# Fitting a nanobody to a helix and strand of PurS

A surface that mixes leucines with charged residues poses a double problem: a binder must cover the hydrocarbon without stranding polar groups away from water or a partner. Such a site, formed mainly by a helix and a strand, lay on the target, the phosphoribosylformylglycinamidine synthase subunit PurS from Cyanophyceae.

Target sequence: MPLFNARVQVSLRPSVLDPAGEATRAAAARLGVEGVKRLRIGKAIELDLEAPDRATAQARLKLLSDRLLANPVIEDWSLDLAEAG

Starting nanobody (VHH): QVQLVESGGGLVQAGGSLRLSCAASGSSSIPELMGWYRQAPGKQRDFLAVIFTDGGTIYADSVKGRFTISRDNAKNTAYLQMNSLKVEDTAVYYCAAVDEDDDAAAYWGQGTQVTVSS

Structure prediction before any mutation:
Amino acid sequence: MPLFNARVQVSLRPSVLDPAGEATRAAAARLGVEGVKRLRIGKAIELDLEAPDRATAQARLKLLSDRLLANPVIEDWSLDLAEAG
Amino acid sequence: QVQLVESGGGLVQAGGSLRLSCAASGSSSIPELMGWYRQAPGKQRDFLAVIFTDGGTIYADSVKGRFTISRDNAKNTAYLQMNSLKVEDTAVYYCAAVDEDDDAAAYWGQGTQVTVSS
């Protein structure tokens, strides 16, 4: 059965506040790193799956991302999917 | 209406193994996918693995090769076999399930503590 490698990027929608990002920006300023006007923190989730074909892999990753990996109210996600070698 | 009950957590020495179980109830159909997350103190919940009704699996890279997810559809139960445990695996482990006909959110169990001692 083909093996697929995937990377799912999850981020807060632009209109949603990111307290962790703001805290990190403020900490950077205290360390003397000036000029950071905006800092947003997201998640990169790297995973492998076995599936009979790419269409099945995409459908399973869409379900996983929509329902478990991202909070659909406040987050967006994107997918990079490749058949492993 | 899906209820999830985890069991099998406990204290184990590094290098050891544990098997977690998650029994699902309260639905007339089995969940399309069941899976496991964990959360260490002060950290976000981390994805570990999911399994679909047909036995298809997805693993986070961080646990591939050490953890194995399985399910018994007749018992509506998912399992997580954890081998070669490390102190860094210490966390509360949560079972999750997605009902095919419910597009709101996943259902979550209450969690089971796993502590790995050196």
């Amino acid at each position: 059965m083909p093996l697929f490698n995937a990377r799912v990027q999850v981020s807060l929608r632009p209109s949603v506040l990111d307290p962790a990002g703001e805290a990190t920006r403020a900490a950077a300023a205290r360390l003397g790193v000036e000029g950071v006007k905006r800092l947003r923190i997201g998640k990169a989730i790297e995973l492998d799956l076995e599936a009979p074909d790419r269409a099945t892999a995409q459908a399973r990753l869409k379900l996983l991302s929509d329902r478990l990996l991202a909070n659909p109210v406040i987050e967006d996600w994107s997918l990079d999917l490749a058949e492993a070698g | 209406q899906v209820q999830l009950v985890e069991s099998g957590g406990g204290l184990v020495q590094a290098g050891g193994s544990l098997r977690l179980s998650c029994a699902a109830s309260g639905s007339s159909s089995i969940p399309e996918l069941m899976g496991w997350y964990r959360q260490a103190p002060g950290k976000q919940r981390d994805f570990l693995a999911v399994i679909f009704t047909d036995g298809g699996t997805i693993y986070a890279d961080s646990v591939k090769g050490r953890f194995t997810i399985s399910r018994d559809n007749a018992k509506n139960t998912a399992y997580l076999q954890m081998n070669s445990l490390k102190v860094e695996d210490t966390a509360v482990y949560y079972c999750a399930a997605v009902d095919e006909d419910d597009d709101a959110a996943a259902y979550w169990g209450q969690g089971t503590q796993v502590t790995v001692s050196s």

All structures and binding outcomes described here were computed rather than measured. Residues are numbered sequentially along each chain, not by an antibody convention.

In the starting model, binder Leu33, Tyr37, Phe47, Val50, Ile58 and Val98 covered target leucines, while binder Phe52 and Asp54 met target Arg60. Each round edited the template, meaning the best design so far.

## Round 1: Phe52Asn

Phe52Asn was predicted to be unfavorable for binding, and the template was kept. In CDR2, the phenyl ring had rested against target Arg60. The variant could not be placed reliably, but a small amide was plausibly a poor substitute for a broad aromatic face beside arginine.

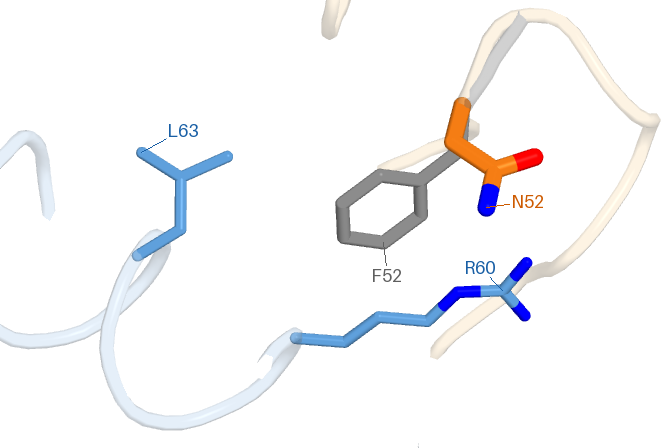
Phe52Asn overlaid on the template's pose, with the old side chain gray, the new one orange, and target Arg60 and Leu63 blue. Each close-up shows one of several predicted models, with close polar atoms joined by dashes; the text goes by what most predictions agree on, which may be fewer bonds.

## Round 2: Ile58Tyr/Val98Ser

Following Ile58Tyr/Val98Ser, the binder was expected to bind less tightly, so neither edit was retained. Ile58 in CDR2 had touched target Leu47, Leu49 and Leu64, and Val98 in CDR3 had touched target Arg67 and Leu68. No dependable pose emerged; either tyrosine's bulk or serine's polarity could have disturbed this packing.

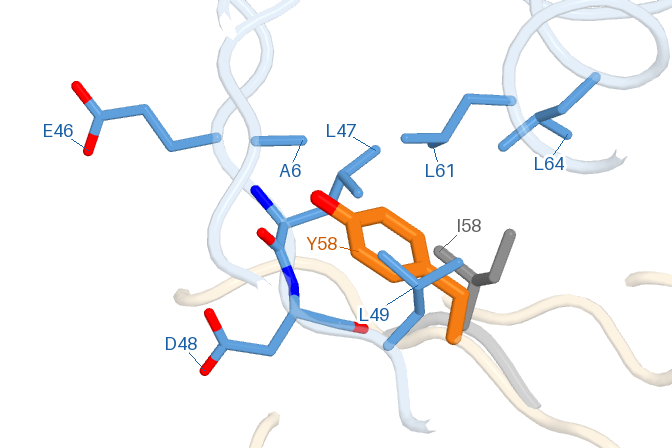
Ile58Tyr superimposed on the template's pose, near target Leu47, Leu49, Leu61 and Leu64.

## Round 3: Tyr59Asn/Ala105Arg

For this binder, Tyr59Asn/Ala105Arg greatly helped predicted binding, and both edits entered the template. Position 59 in CDR2 kept its backbone hydrogen bond with target Asp48, while position 105 in CDR3 had no stable contact before or after. Elsewhere, binder Tyr37, Gln44 and Ile58 gained packing against target Leu69, Lys43 and Leu61, respectively, and binder Asp99 and Asp102 lost backbone bonds to target Arg67. These shifts did not clearly explain so large a gain.

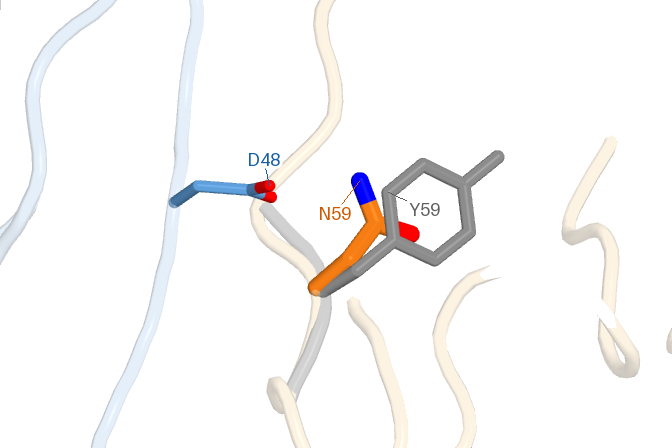
Tyr59Asn beside target Asp48.

## Round 4: Asn59Phe/Asp99Tyr

Compared with the template, the Asn59Phe/Asp99Tyr variant was predicted to bind tighter, and replaced it. Phe59 preserved the backbone bond with target Asp48, and Tyr99 gained one to target Arg67. Binder Arg105 now hydrogen-bonded with target Arg67 and Ala70, although packing on target Lys43, Ile45 and Leu69 was lost. CDR3 may have settled more favorably, but neither edit could be credited alone.

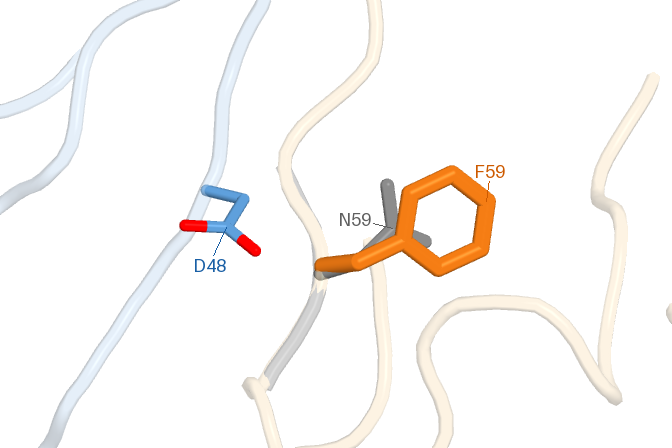
Asn59Phe beside target Asp48.

## Round 5: Val98Gln

Modeling suggested that, upon Val98Gln, the binder lost much of its affinity, and the edit was dropped. Valine had fitted against target Arg67 and Leu68. The variant's pose was uncertain, but this single edit implied that a longer, polar side chain suited the spot poorly.

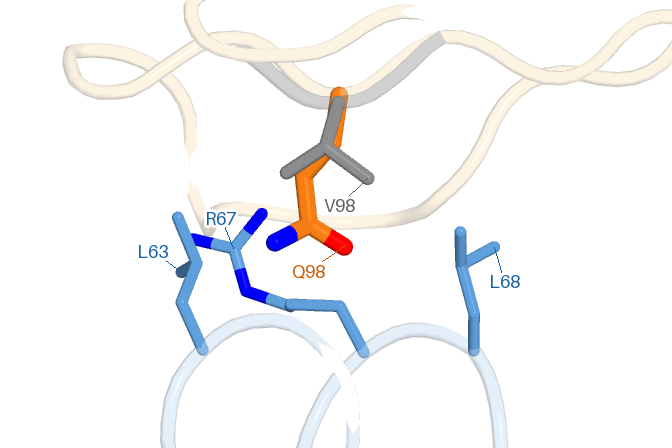
Val98Gln overlaid on the template's pose, with target Leu63, Arg67 and Leu68.

## Round 6: Tyr99Glu/Arg105Glu

Tyr99Glu/Arg105Glu was computed to be strongly unfavorable for binding, leaving the template unchanged. Glu99 only grazed target Arg67, without the former backbone bond. Glu105 kept neither arginine's hydrogen bonds with target Arg67 and Ala70 nor its packing against target Pro72. Unlike arginine, a carboxylate cannot donate hydrogen bonds to backbone carbonyls, which may have contributed.

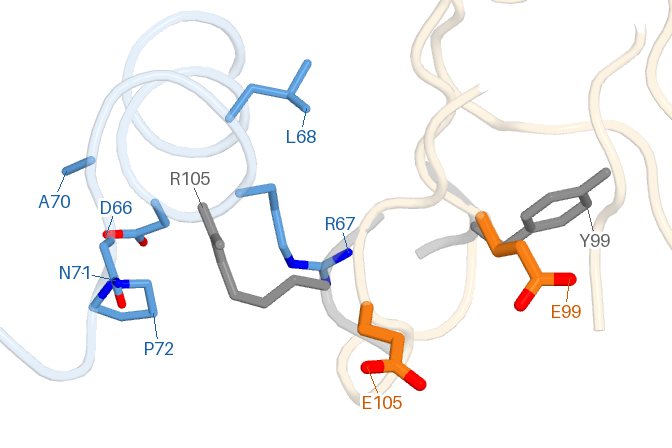
Tyr99Glu/Arg105Glu near target Asp66, Arg67, Ala70 and Pro72.

## Round 7: Ala104Gln

Following Ala104Gln, the binder was expected to bind about as tightly as the template, which stayed in place. Both residues merely brushed target Arg67, suggesting that this CDR3 side chain contributed little.

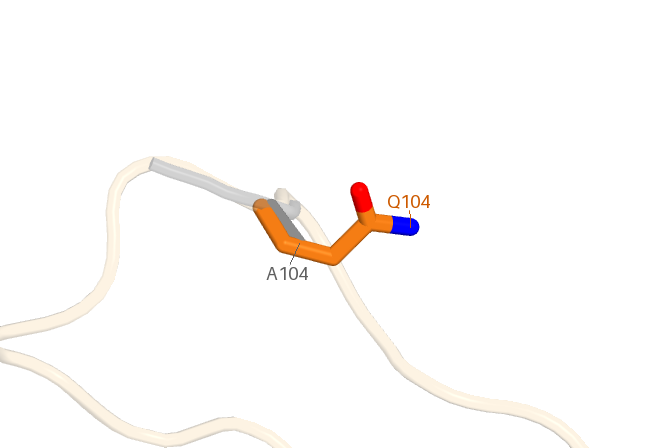
Ala104Gln, with no target residue near enough to be drawn.

## Round 8: Phe52Tyr/Arg105Met

Phe52Tyr/Arg105Met severely hindered predicted binding and was discarded. Tyr52 still lay against target Arg60 and added a hydrogen bond to its backbone, though binder Ile58 lost contact with that residue. Met105 touched target Pro72 but gave up the bonds with target Arg67 and Ala70. Losing arginine's polar contacts was a plausible cause, although tyrosine could have shared responsibility.

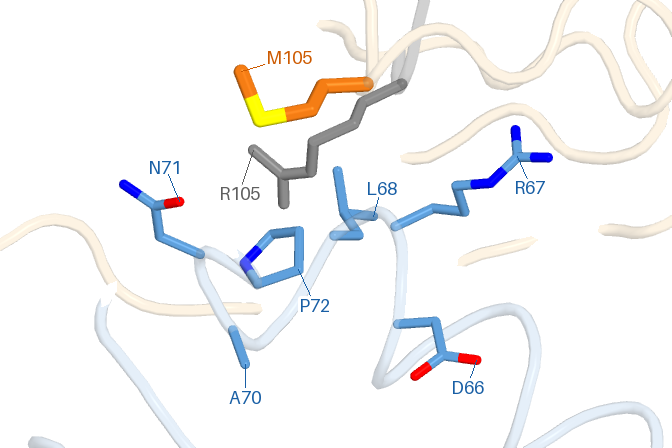
Arg105Met near target Arg67, Ala70 and Pro72.

## Round 9: Leu33Asp

Against the template, the Leu33Asp variant was modeled as binding far more weakly, and was set aside. Leu33 in CDR1 had contacted target Leu63. No trustworthy pose was obtained, but burying a charge beside leucine would probably carry a steep desolvation cost.

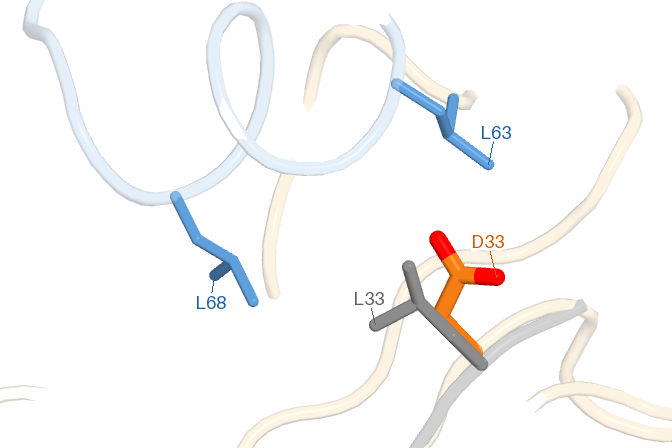
Leu33Asp superimposed on the template's pose, with target Leu63 and Leu68.

## Round 10: Phe52Leu

Modeling suggested a large loss of affinity upon Phe52Leu, so phenylalanine stayed. Leucine still touched target Arg60, while binder Arg105 lost the bond from its backbone to target Arg67. Together with Phe52Asn, this suggested that a flat aromatic face mattered here, beyond simple hydrophobicity.

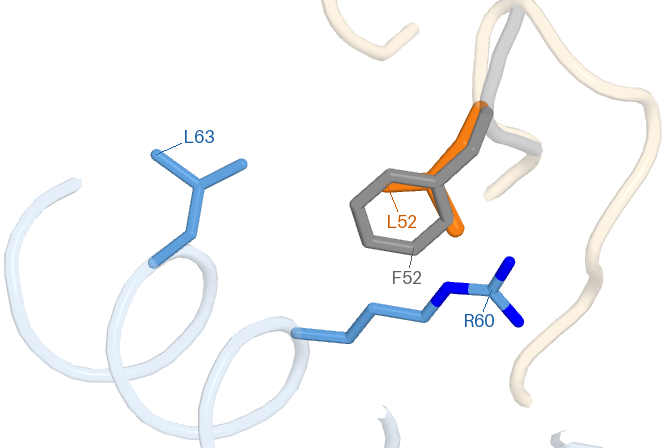
Phe52Leu beside target Arg60 and Leu63.

## Round 11: Phe59Tyr/Arg105Glu

Phe59Tyr/Arg105Glu was predicted to be highly unfavorable for binding and was not adopted. Tyr59 held the backbone bond with target Asp48, but Glu105 again found no lasting partner, making it the likelier culprit. Binder Ile58 also left target Arg60, and new packing on target Lys43 and Leu68 evidently did not compensate.

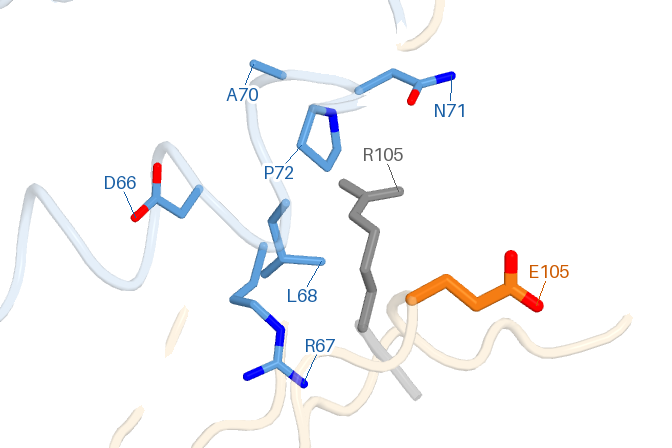
Arg105Glu near target Arg67, Ala70 and Pro72.

## Round 12: Asp54Glu/Val98Asp

Following Asp54Glu/Val98Asp, the binder was expected to bind much less tightly, and the template stood. Asp54 in CDR2 had formed a salt bridge with target Arg60; glutamate kept the charge but lengthened its reach. Aspartate introduced charge where Val98 had covered target Leu68. That seemed the harsher edit, but paired edits and an unresolved pose left the cause open.

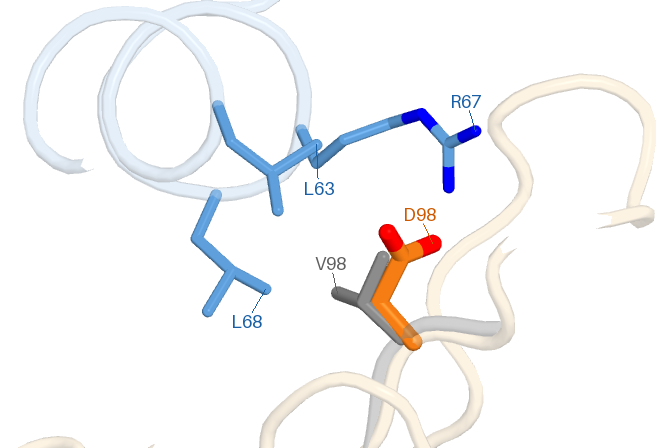
Val98Asp overlaid on the template's pose, with target Leu63, Arg67 and Leu68.

## Round 13: Leu33Met

For this binder, Leu33Met helped predicted binding and was carried forward. In the template, leucine had packed only against target Leu63, whereas methionine also reached target Leu64 and Leu68. Its longer, flexible, nonpolar chain probably followed the helix surface more closely.

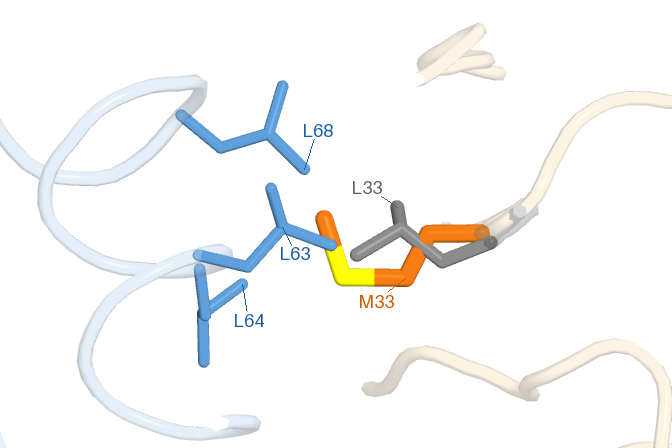
Leu33Met with target Leu63, Leu64 and Leu68.

## Round 14: Ile58Val/Phe59Leu

Relative to the template, the Ile58Val/Phe59Leu variant was computed to bind more weakly, and was rejected. Val58 retained target Leu47, Leu49 and Leu64 but no longer reached target Arg60 or Leu61, and binder Phe47 lost target Leu47. Leu59 kept the backbone bond with target Asp48, and binder Thr57 added one with target Glu50. Thinner packing may have outweighed that addition.

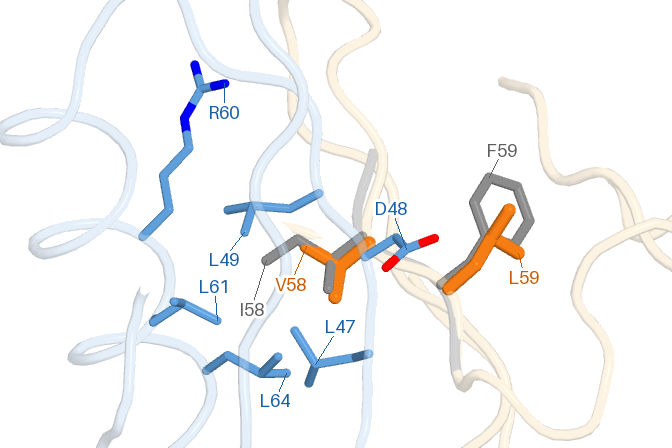
Ile58Val/Phe59Leu with target Leu47, Asp48, Leu49, Arg60, Leu61 and Leu64.

## Round 15: Phe59Tyr/Tyr99Asp

Modeling suggested that, upon Phe59Tyr/Tyr99Asp, the binder lost affinity, so the template was retained. Tyr59 maintained the backbone bond with target Asp48. Asp99 disengaged from target Arg67, and binder Glu100 and Arg105 lost their hydrogen bonds with it, although binder Ala104 gained contact. As in round 4, Tyr99 appeared to support the loop's arrangement, but it was never tested alone.

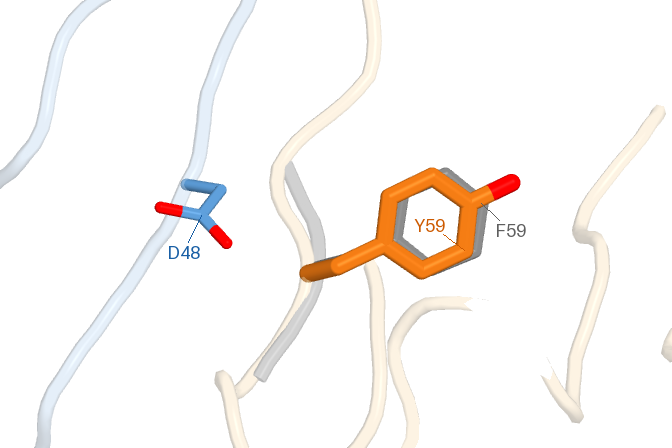
Phe59Tyr beside target Asp48.

## Round 16: Met33Glu

Met33Glu was predicted to be very unfavorable for binding, and methionine was kept. It had spanned target Leu63, Leu64 and Leu68, whereas the glutamate variant had no reliable placement. As with Leu33Asp, charge beside these leucines was the probable difficulty, even with a chain of similar length to methionine.

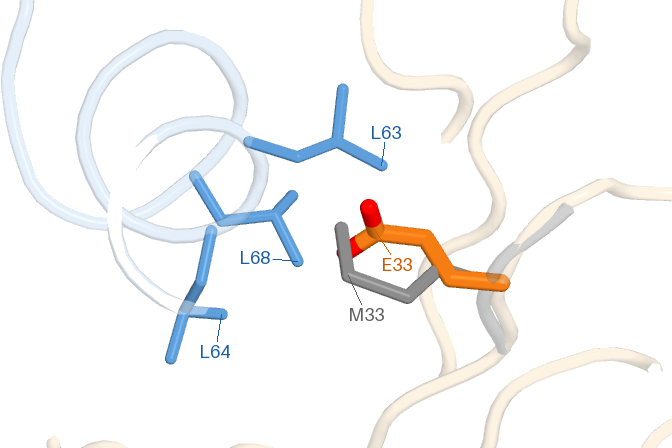
Met33Glu superimposed on the template's pose, with target Leu63, Leu64 and Leu68.

## The resulting design and what the predictions favored

The best design came from round 13 and was predicted to bind far better than the start, from which it differed by Leu33Met/Tyr59Phe/Asp99Tyr/Ala105Arg.

Final sequence: QVQLVESGGGLVQAGGSLRLSCAASGSSSIPEMMGWYRQAPGKQRDFLAVIFTDGGTIFADSVKGRFTISRDNAKNTAYLQMNSLKVEDTAVYYCAAVYEDDDARAYWGQGTQVTVSS

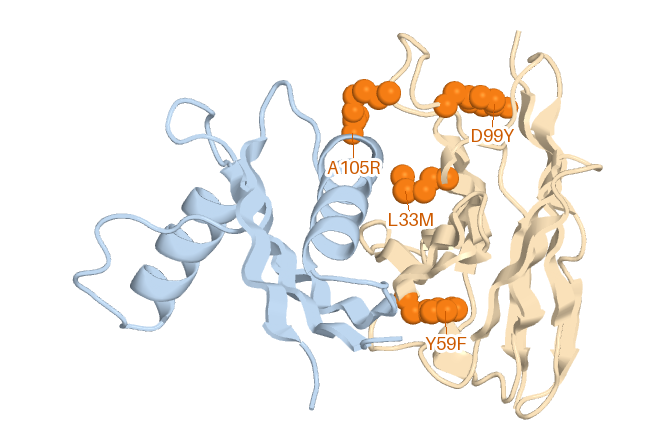
The final complex, with the target pale blue, the binder pale orange and side chains that differ from the start as orange spheres.

The predictions favored nonpolar cover for the target's leucines: flexible methionine at binder position 33, compact valine at 98 and, less certainly, isoleucine at 58. Framework Tyr37, Phe47 and Trp108 extended that cover, although they were never edited.

Around this core, the models preferred binder Phe52 against target Arg60, alongside the salt bridge from binder Asp54. Near the helix end, they favored binder Tyr99 and Arg105, with hydrogen bonds to target Arg67 and, for arginine, Ala70; this evidence came only from paired edits. Binder position 59 held the target strand through its backbone with every side chain tried.

The edits to avoid, by these predictions, were acidic residues at binder position 33, polar or charged residues at 98, loss of the ring at 52 and, probably, acids at 99 or replacement of Arg105.